# Designing a minibinder for a Capsicum LEA-2 subgroup domain-containing protein

Target, a late embryogenesis abundant protein: MKGKEMKPILKIVSLQLPKGLEVTNTTMLGNWLLNISITNPNDDYGINFMEQKLVISYENNHLAKDVIGPFRMPKRNSTFVFVNVTTAPETVVNKSILEEAEADRNSDRILIFFVRINMRYEYVYPGYSNQEKMRLYCYDLKVQFGNDPKDKAELIEPEKINYAGTVL

Starting binder: KLDLDLILERALEAAEEIEKKSESDSEDEKDDEEEFDKLMFELAKELKKHVGDDESDRFIEQVMKALAGMDDKEFIDFLKELIEQLQ

Backbone model:
């Protein structure tokens, strides 16, 4: 008689680019600071998180990658995880995408990013464990820029981020 | 008028025509993960050209639900077909 397992809930609470985003001839350079909330909604299970992979993308280009964890969460608990990652220096972005990004930033001062998080975790109950992998896509991350590309930029409307996840 | 149900059906049919080549225990196929991310972004962008945000989000969730029984190769083929039909 075990209760049903409930997937962990992940939300991006904030995202900042403290020195903005430098669009060069070949890439988009930035330092990405994310605050992520993770909730274990289970009444009966703890969750042991293993390494989680996070990727930040603009259109079809990966800009930055990080690894989160491992860590453990008791039943009915929430925590915040902080990510601090920089665009990999070897990152190459298609020139037409870079030109589109500059045009959009100059016009609306908003660029839209995409985050994927691969989670590996294990539900834990006395005498029982079950491991899952979940792929979570977070899209419509609207980041607002200042007049100067080097000014701090921040995620706006985090409540409007759309999340889609599947257990593998 | 765009028929998302038909597009989903055609993409599932196309992915199924590609026989499963391996019993997937592949947890370290990093090239496939990069392809997934690019295709998911492309799908979301193509959908926004045709439908509003709410309908786009619902279709993405249907796509993610359809993936529950697919291996990575089937998923990549499925996503490529979806994007092609939207273009």
């Amino acid at each position: 008689m075990k209760g049903k397992e409930m997937k962990p809930i992940l939300k991006i609470v904030s995202l900042q680019l403290p020195k903005g985003l430098e669009v060069t001839n070949t890439t988009m350079l930035g330092n990405w600071l994310l605050n992520i909330s993770i909730t274990n909604p289970n009444d009966d299970y703890g969750i042991n998180f293993m390494e989680q992979k996070l990727v930040i993308s603009y259109e079809n280009n990966h800009l930055a990658k990080d690894v989160i964890g491992p860590f453990r969460m008791p039943k009915r608990n929430s925590t915040f995880v902080f990510v601090n990652v920089t665009t990999a220096p070897e990152t190459v972005v298609n020139k037409s995408i870079l030109e589109e990004a500059e045009a959009d930033r100059n016009s609306d001062r908003i660029l839209i990013f995409f985050v994927r998080i691969n989670m590996r975790y294990e539900y834990v109950y006395p005498g029982y464990s079950n491991q899952e992998k979940m792929r979570l896509y977070c899209y419509d991350l609207k980041v607002q820029f200042g007049n100067d590309p080097k000014d701090k930029a921040e995620l706006i409307e985090p409540e409007k981020i759309n999340y889609a996840g599947t257990v593998l | 008028k765009l028929d998302l149900d038909l597009i989903l059906e055609r993409a599932l049919e196309a992915a199924e025509e590609i026989e499963k080549k391996s019993e997937s225990d592949s947890e370290d196929e990093k090239d496939d993960e990069e392809e997934f991310d690019k295709l998911m972004f492309e799908l979301a962008k193509e959908l926004k050209k045709h439908v509003g945000d709410d309908e786009s989000d619902r279709f993405i969730e249907q796509v993610m639900k359809a993936l529950a029984g697919m291996d990575d190769k089937e998923f990549i083929d499925f996503l490529k077909e979806l994007i092609e039909q939207l273009q």

Every structure and binding outcome here comes from prediction, and nothing has been measured.

## Helix 2 and the target's strands

What comes of glutamine in place of the binder's Glu33 and glycine in place of its Lys48? Glu33 forms a salt bridge with target Arg116 and a hydrogen bond with target Asn118, while Lys48 pairs with target Asp140. The design ranks lower than its parent, the best design so far, and has no reliable docked structure. Both substitutions remove a complementary charge, so either could be responsible.

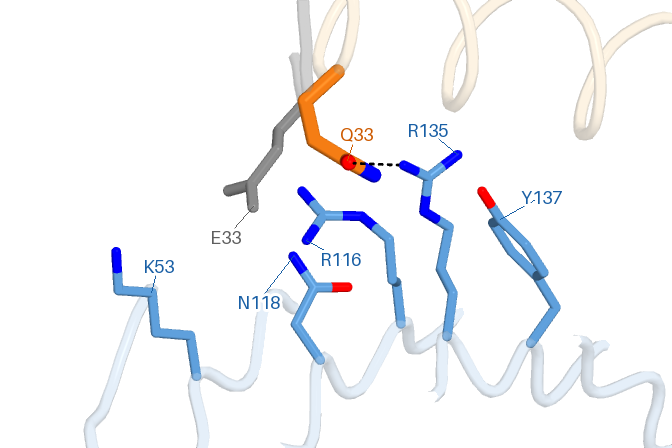
Glutamine in place of Glu33 near target Lys53, Arg116 and Asn118, with the old side chain gray, the new one orange and target residues blue. In every panel, a dashed line is a polar contact in that particular model; the text follows the consensus of the predictions, so the two can differ.

How does the binder fare with valine in place of Glu33 and phenylalanine in place of Leu67, which only grazes target Thr166? Predicted affinity is lower, and the binding mode is uncertain. Valine cannot supply glutamate's polar bonds, though the bulkier residue at 67 may also contribute.

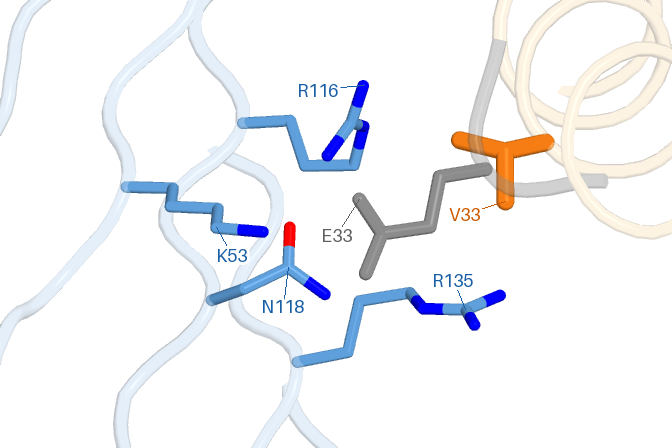
Valine in place of Glu33, near target Lys53, Arg116 and Asn118.

What about glutamate in place of the binder's Asp37? The aspartate hydrogen-bonds to target His62 and Tyr137 and forms a salt bridge with target Arg116. This step is predicted to be deleterious, and no convincing complex emerges. The charge is unchanged, so the extra methylene probably pushes the carboxylate out of register with its partners.

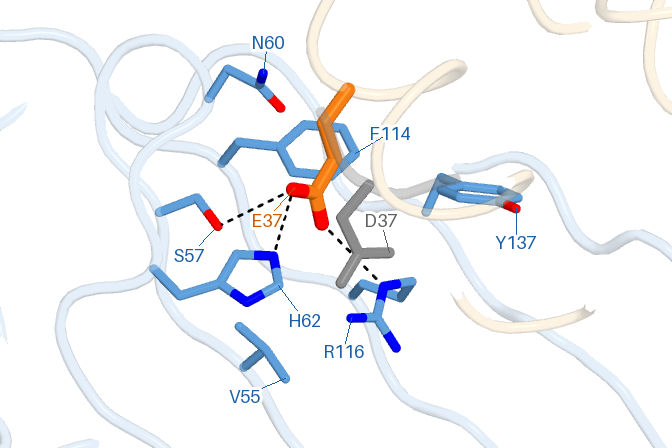
Glutamate in place of Asp37, among target His62, Arg116 and Tyr137.

Suppose that substitution comes with methionine in place of the binder's Phe36, which rests against target Arg135? The pair ranks lower, without a dependable docking. Glu37 alone has the same effect, so this says little about methionine.

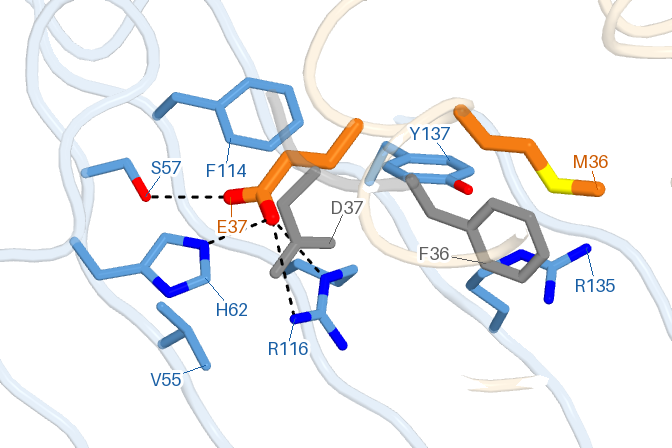
Glutamate in place of Asp37 and methionine in place of Phe36, with target His62, Arg116, Arg135 and Tyr137.

## Helix 2 and its surroundings

What does arginine do in place of the binder's Lys45, which has no lasting contact with the target? It is predicted to be neutral. Arginine keeps the charge and likewise finds no steady partner.

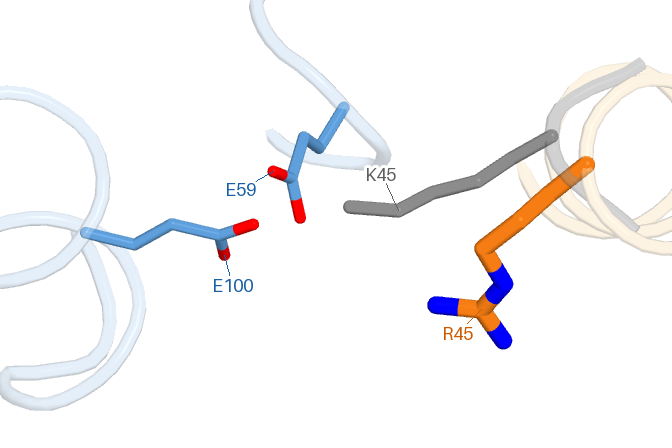
Arginine in place of Lys45, with target Glu59 and Glu100.

What follows from tryptophan in place of the binder's Phe41 and glutamate in place of its Asp72? Phe41 lies against target Glu59 and Phe114, and Asp72 pairs with target Arg135. The ranking hardly moves, and the parent stays. Trp41 keeps the Glu59 contact but loses Phe114, while Glu72 preserves the salt bridge. Acid length seems less critical here than at position 37.

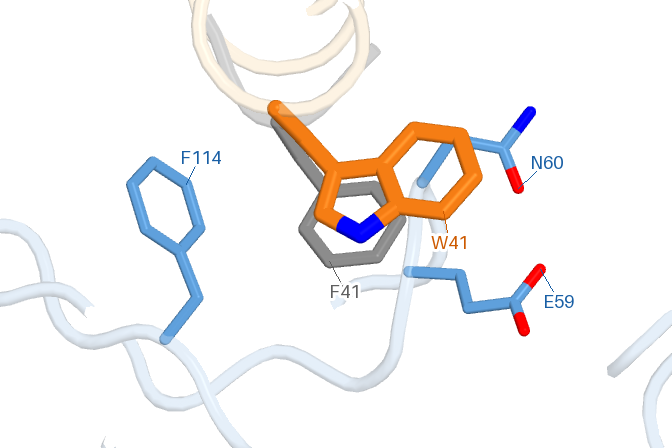
Tryptophan in place of Phe41, beside target Glu59, Asn60 and Phe114.

How about alanine in place of Glu27, a binder loop residue with no persistent target contact? The substitution is predicted to be harmless but brings no gain. Alanine also stays clear of the target, which probably explains the indifference.

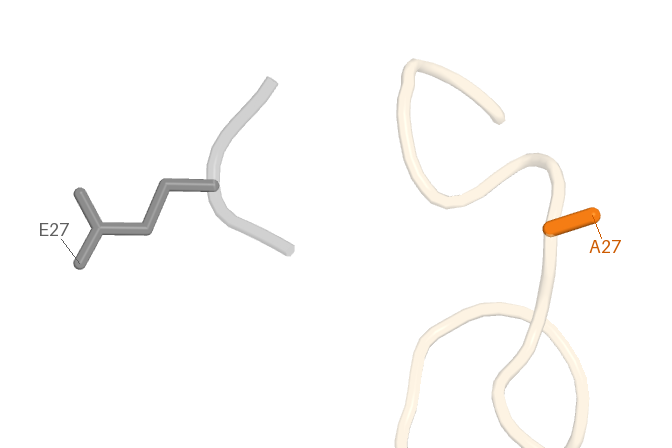
Alanine in place of Glu27, with the old binder laid onto the new pose and no target residue close enough to draw.

What happens with threonine in place of the binder's Glu33, the partner of target Arg116 and Asn118, and tyrosine in place of its Glu34, which leans on target His62? Predicted affinity is lower, and the binder cannot be placed with confidence. Losing the acid at 33 is again a plausible cause, but the tyrosine's share is unknown.

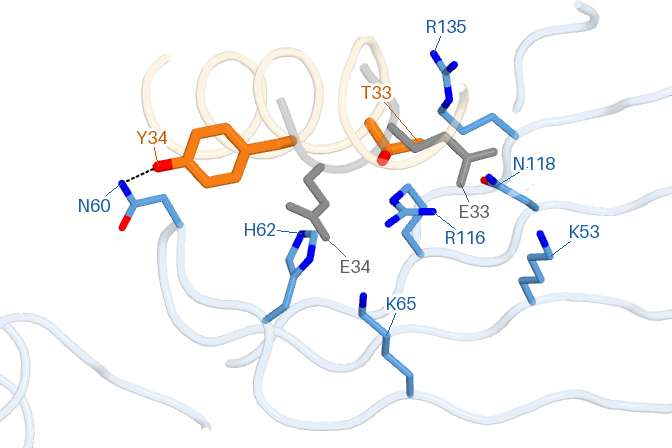
Threonine in place of Glu33 and tyrosine in place of Glu34, near target His62, Arg116 and Asn118.

And leucine in place of the binder's Phe41, next to target Glu59 and Phe114, with alanine in place of its Glu84, which has no regular target contact? The design ranks about level with the parent, which is retained. The binder shifts, and Leu41 meets target Phe114 and Tyr139. Binder Glu33 and Glu34 make new contacts with target His62, and binder Asp37 reaches target Phe114. Meanwhile, the bonds from binder Glu33, Lys48 and Asp57 to target Asn118, Asp140 and Asn162, respectively, disappear. Gains and losses may cancel.

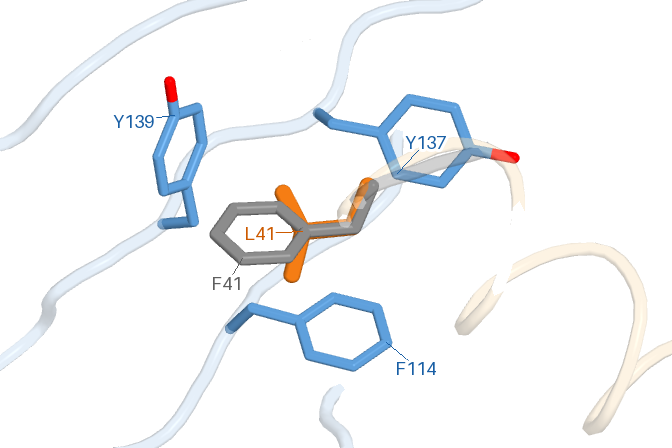
Leucine in place of Phe41 near target Phe114, Tyr137 and Tyr139, with the old binder laid onto the new pose.

What is the effect of aspartate in place of Glu61, which brushes target Tyr163 from the binder's helix 3? The step is predicted to be neutral. The shorter acid loses that faint contact, which apparently contributes little.

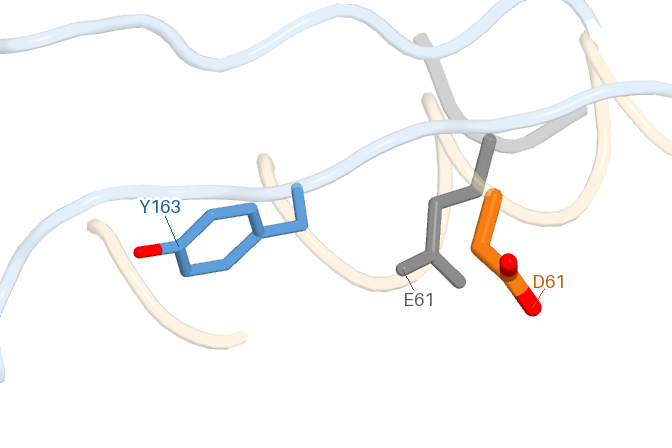
Aspartate in place of Glu61, near target Tyr163.

What of glutamine in place of the binder's Glu33 and alanine in place of its Glu34, the acids facing target Arg116 and His62, respectively? Together they are predicted to be harmful, leaving the complex poorly defined. Glutamine can hydrogen-bond but cannot form a salt bridge, which again suggests that charge matters at 33, although the substitutions are not separated.

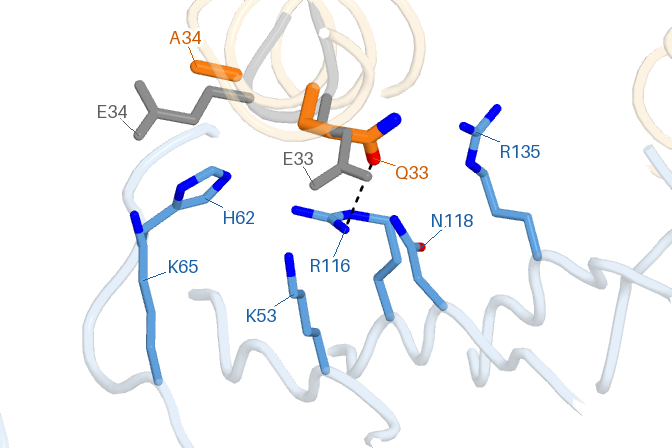
Glutamine in place of Glu33 and alanine in place of Glu34, near target His62, Arg116 and Asn118.

## The middle of helix 2

How does phenylalanine fare in place of the binder's Met40, which lies against target Tyr137? It is predicted to be beneficial, and this design becomes the parent. The ring touches both Tyr137 and Tyr139 of the target. Binder Asp37 also gains contact with target Phe114, and binder Ala68 gains a backbone hydrogen bond with target Thr166. A broad, rigid ring probably covers the tyrosine patch better than flexible methionine does.

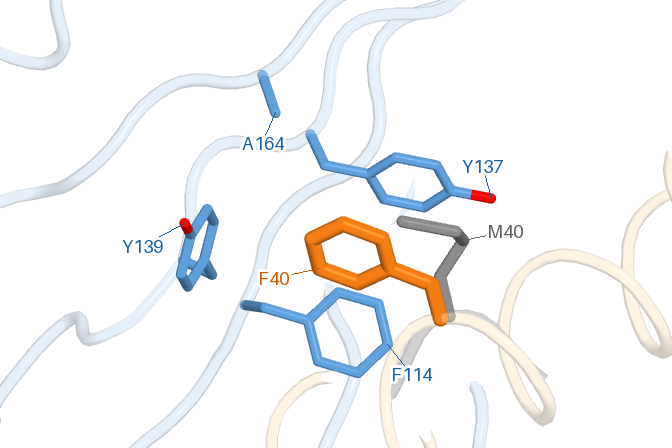
Phenylalanine in place of Met40, with target Phe114, Tyr137, Tyr139 and Ala164.

What about tyrosine in place of the binder's Glu33, which now forms salt bridges with target Lys53 and Arg116 and still bonds to target Asn118? This design ranks lower. Tyrosine keeps a hydrogen bond to Asn118 and lies against target Arg116 and Arg135, but the salt bridges vanish. As this substitution comes alone, it is the clearest sign that this basic patch favors a negative charge.

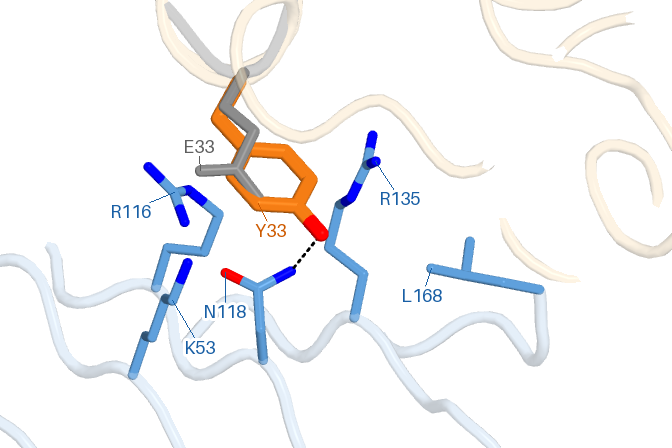
Tyrosine in place of Glu33, among target Lys53, Arg116, Asn118 and Arg135.

What results from leucine in place of both Phe40 and Phe41 in the binder? The first ring covers target Tyr137 and Tyr139, the second target Glu59 and Phe114. Predicted affinity is far lower, with no trustworthy docked structure. Leu41 was tolerated earlier, so suspicion falls on position 40 or on losing both rings together.

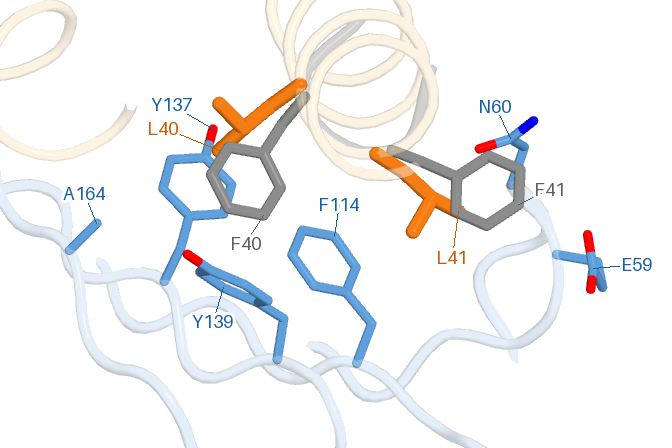
Leucine in place of both Phe40 and Phe41, with target Glu59, Phe114, Tyr137 and Tyr139.

Suppose leucine in place of Phe41 is instead paired with alanine in place of the binder's Glu34, the neighbor of target His62? The combination is predicted to be neutral and is not carried forward. Leu41 retains target Glu59 and Phe114, while Ala34 only skims His62. Binder Phe40 gains target Ala164, and binder Ala68 loses its backbone bond. This supports the inference that positions 33 and 40 are more demanding than 34 and 41.

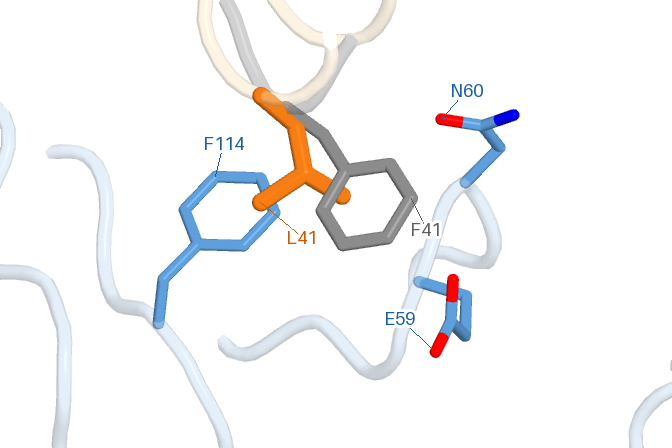
Leucine in place of Phe41, beside target Glu59, Asn60 and Phe114.

## Around the target's Arg135 and C-terminal strand

What comes of glycine in place of the binder's Phe36 and glutamate in place of its Ala68? Phe36 rests on target Arg135, and Ala68 makes a backbone hydrogen bond with target Thr166. The design ranks far higher and becomes the parent. Gly36 has only glancing contact with target Arg135 and Tyr137, Glu68 keeps the backbone bond, and binder Asp37 and Phe75 gain packing against Tyr137. Removing the ring may let these neighbors settle closer, but the contacts do not fully explain so large a gain, and neither substitution can be credited alone.

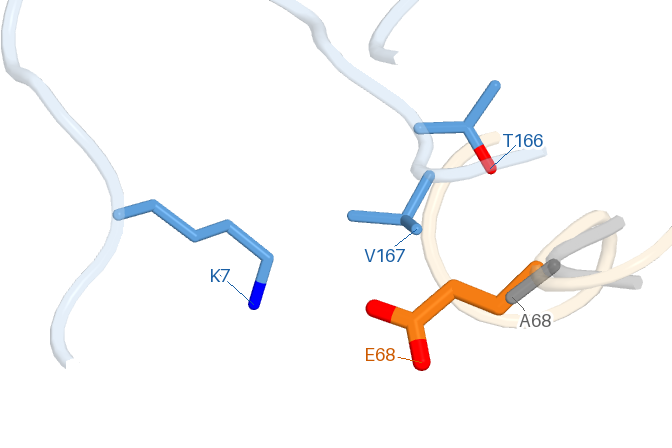
Glutamate in place of Ala68, near target Lys7, Thr166 and Val167.

How does the binder respond to proline in place of Asp57 and lysine in place of Met70? Asp57 hydrogen-bonds to target Tyr139 and Asn162 and sits near the like charge of target Asp140, while Met70 grazes target Leu168. The pair is predicted to be helpful and is carried forward. Pro57 nestles against Asn162, Lys70 remains marginal, and binder Glu33 and Phe40 gain packing with target Arg116 and Ala164, respectively. Relief of charge repulsion may outweigh the lost hydrogen bonds, though proline's contribution is not isolated.

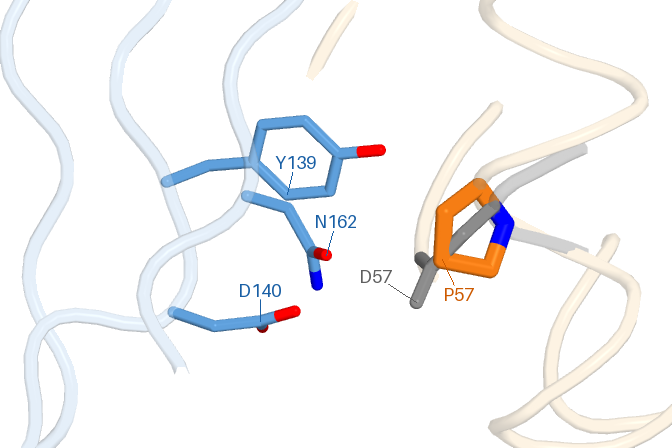
Proline in place of Asp57, with target Tyr139, Asp140 and Asn162.

What happens with arginine in place of the binder's Phe40 and glutamate in place of its Asp72? Phe40 contacts target Tyr137, Tyr139 and Ala164, and Asp72 pairs with target Arg135. The step is predicted to be strongly deleterious, and no reliable binding mode is found. Glu72 was tolerated in an earlier pair, so the likelier cause is a positive charge on a largely nonpolar patch flanked by target arginines.

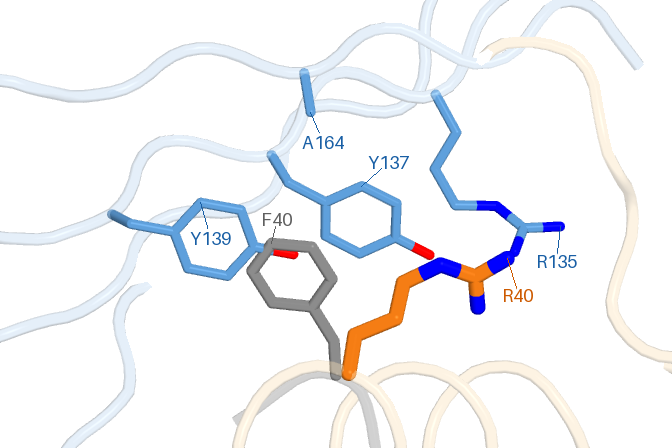
Arginine in place of Phe40, with target Arg135, Tyr137, Tyr139 and Ala164.

## The interface as a whole

The best design carries Gly36, Phe40, Pro57, Glu68 and Lys70. It ranks far higher than the starting binder, and its interface is predicted with confidence.

Its sequence: KLDLDLILERALEAAEEIEKKSESDSEDEKDDEEEGDKLFFELAKELKKHVGDDESPRFIEQVMKALEGKDDKEFIDFLKELIEQLQ

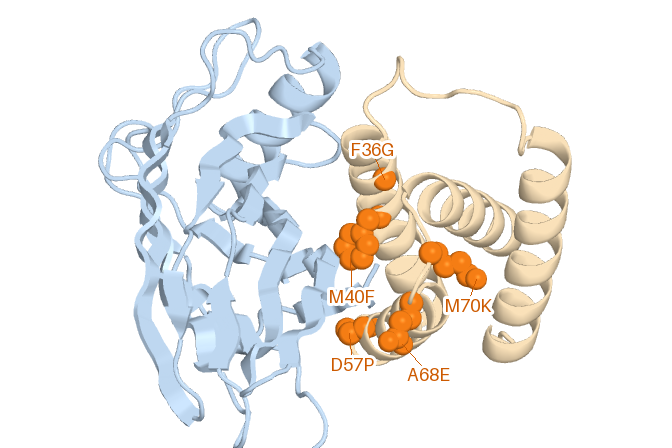
The final complex, with the target pale blue, the binder pale orange and side chains that differ from the start as orange spheres.

The predictions favor a binder with a nonpolar center bordered by matched charges. Phenylalanine at binder position 40 covers target Tyr137 and Tyr139, supported by binder Ala44, Ile60, Met64 and Phe75, which were never varied. Binder Glu33 serves target Lys53, Arg116 and Asn118, while the short Asp37 fits among target His62, Arg116 and Tyr137. Either acid at binder position 72 can pair with target Arg135, and position 41 accepts several hydrophobic side chains. Backbone hydrogen bonds from binder positions 64, 68 and 69 hold target Thr166 and Val167.

Gly36 with Glu68, and Pro57 with Lys70, are favored as pairs, hinting that the target prefers little bulk at binder position 36 and no acid near its own Asp140. The predictions argue against removing the charge at binder position 33, lengthening the acid at 37 and, less directly, trading the ring at 40 for leucine or arginine.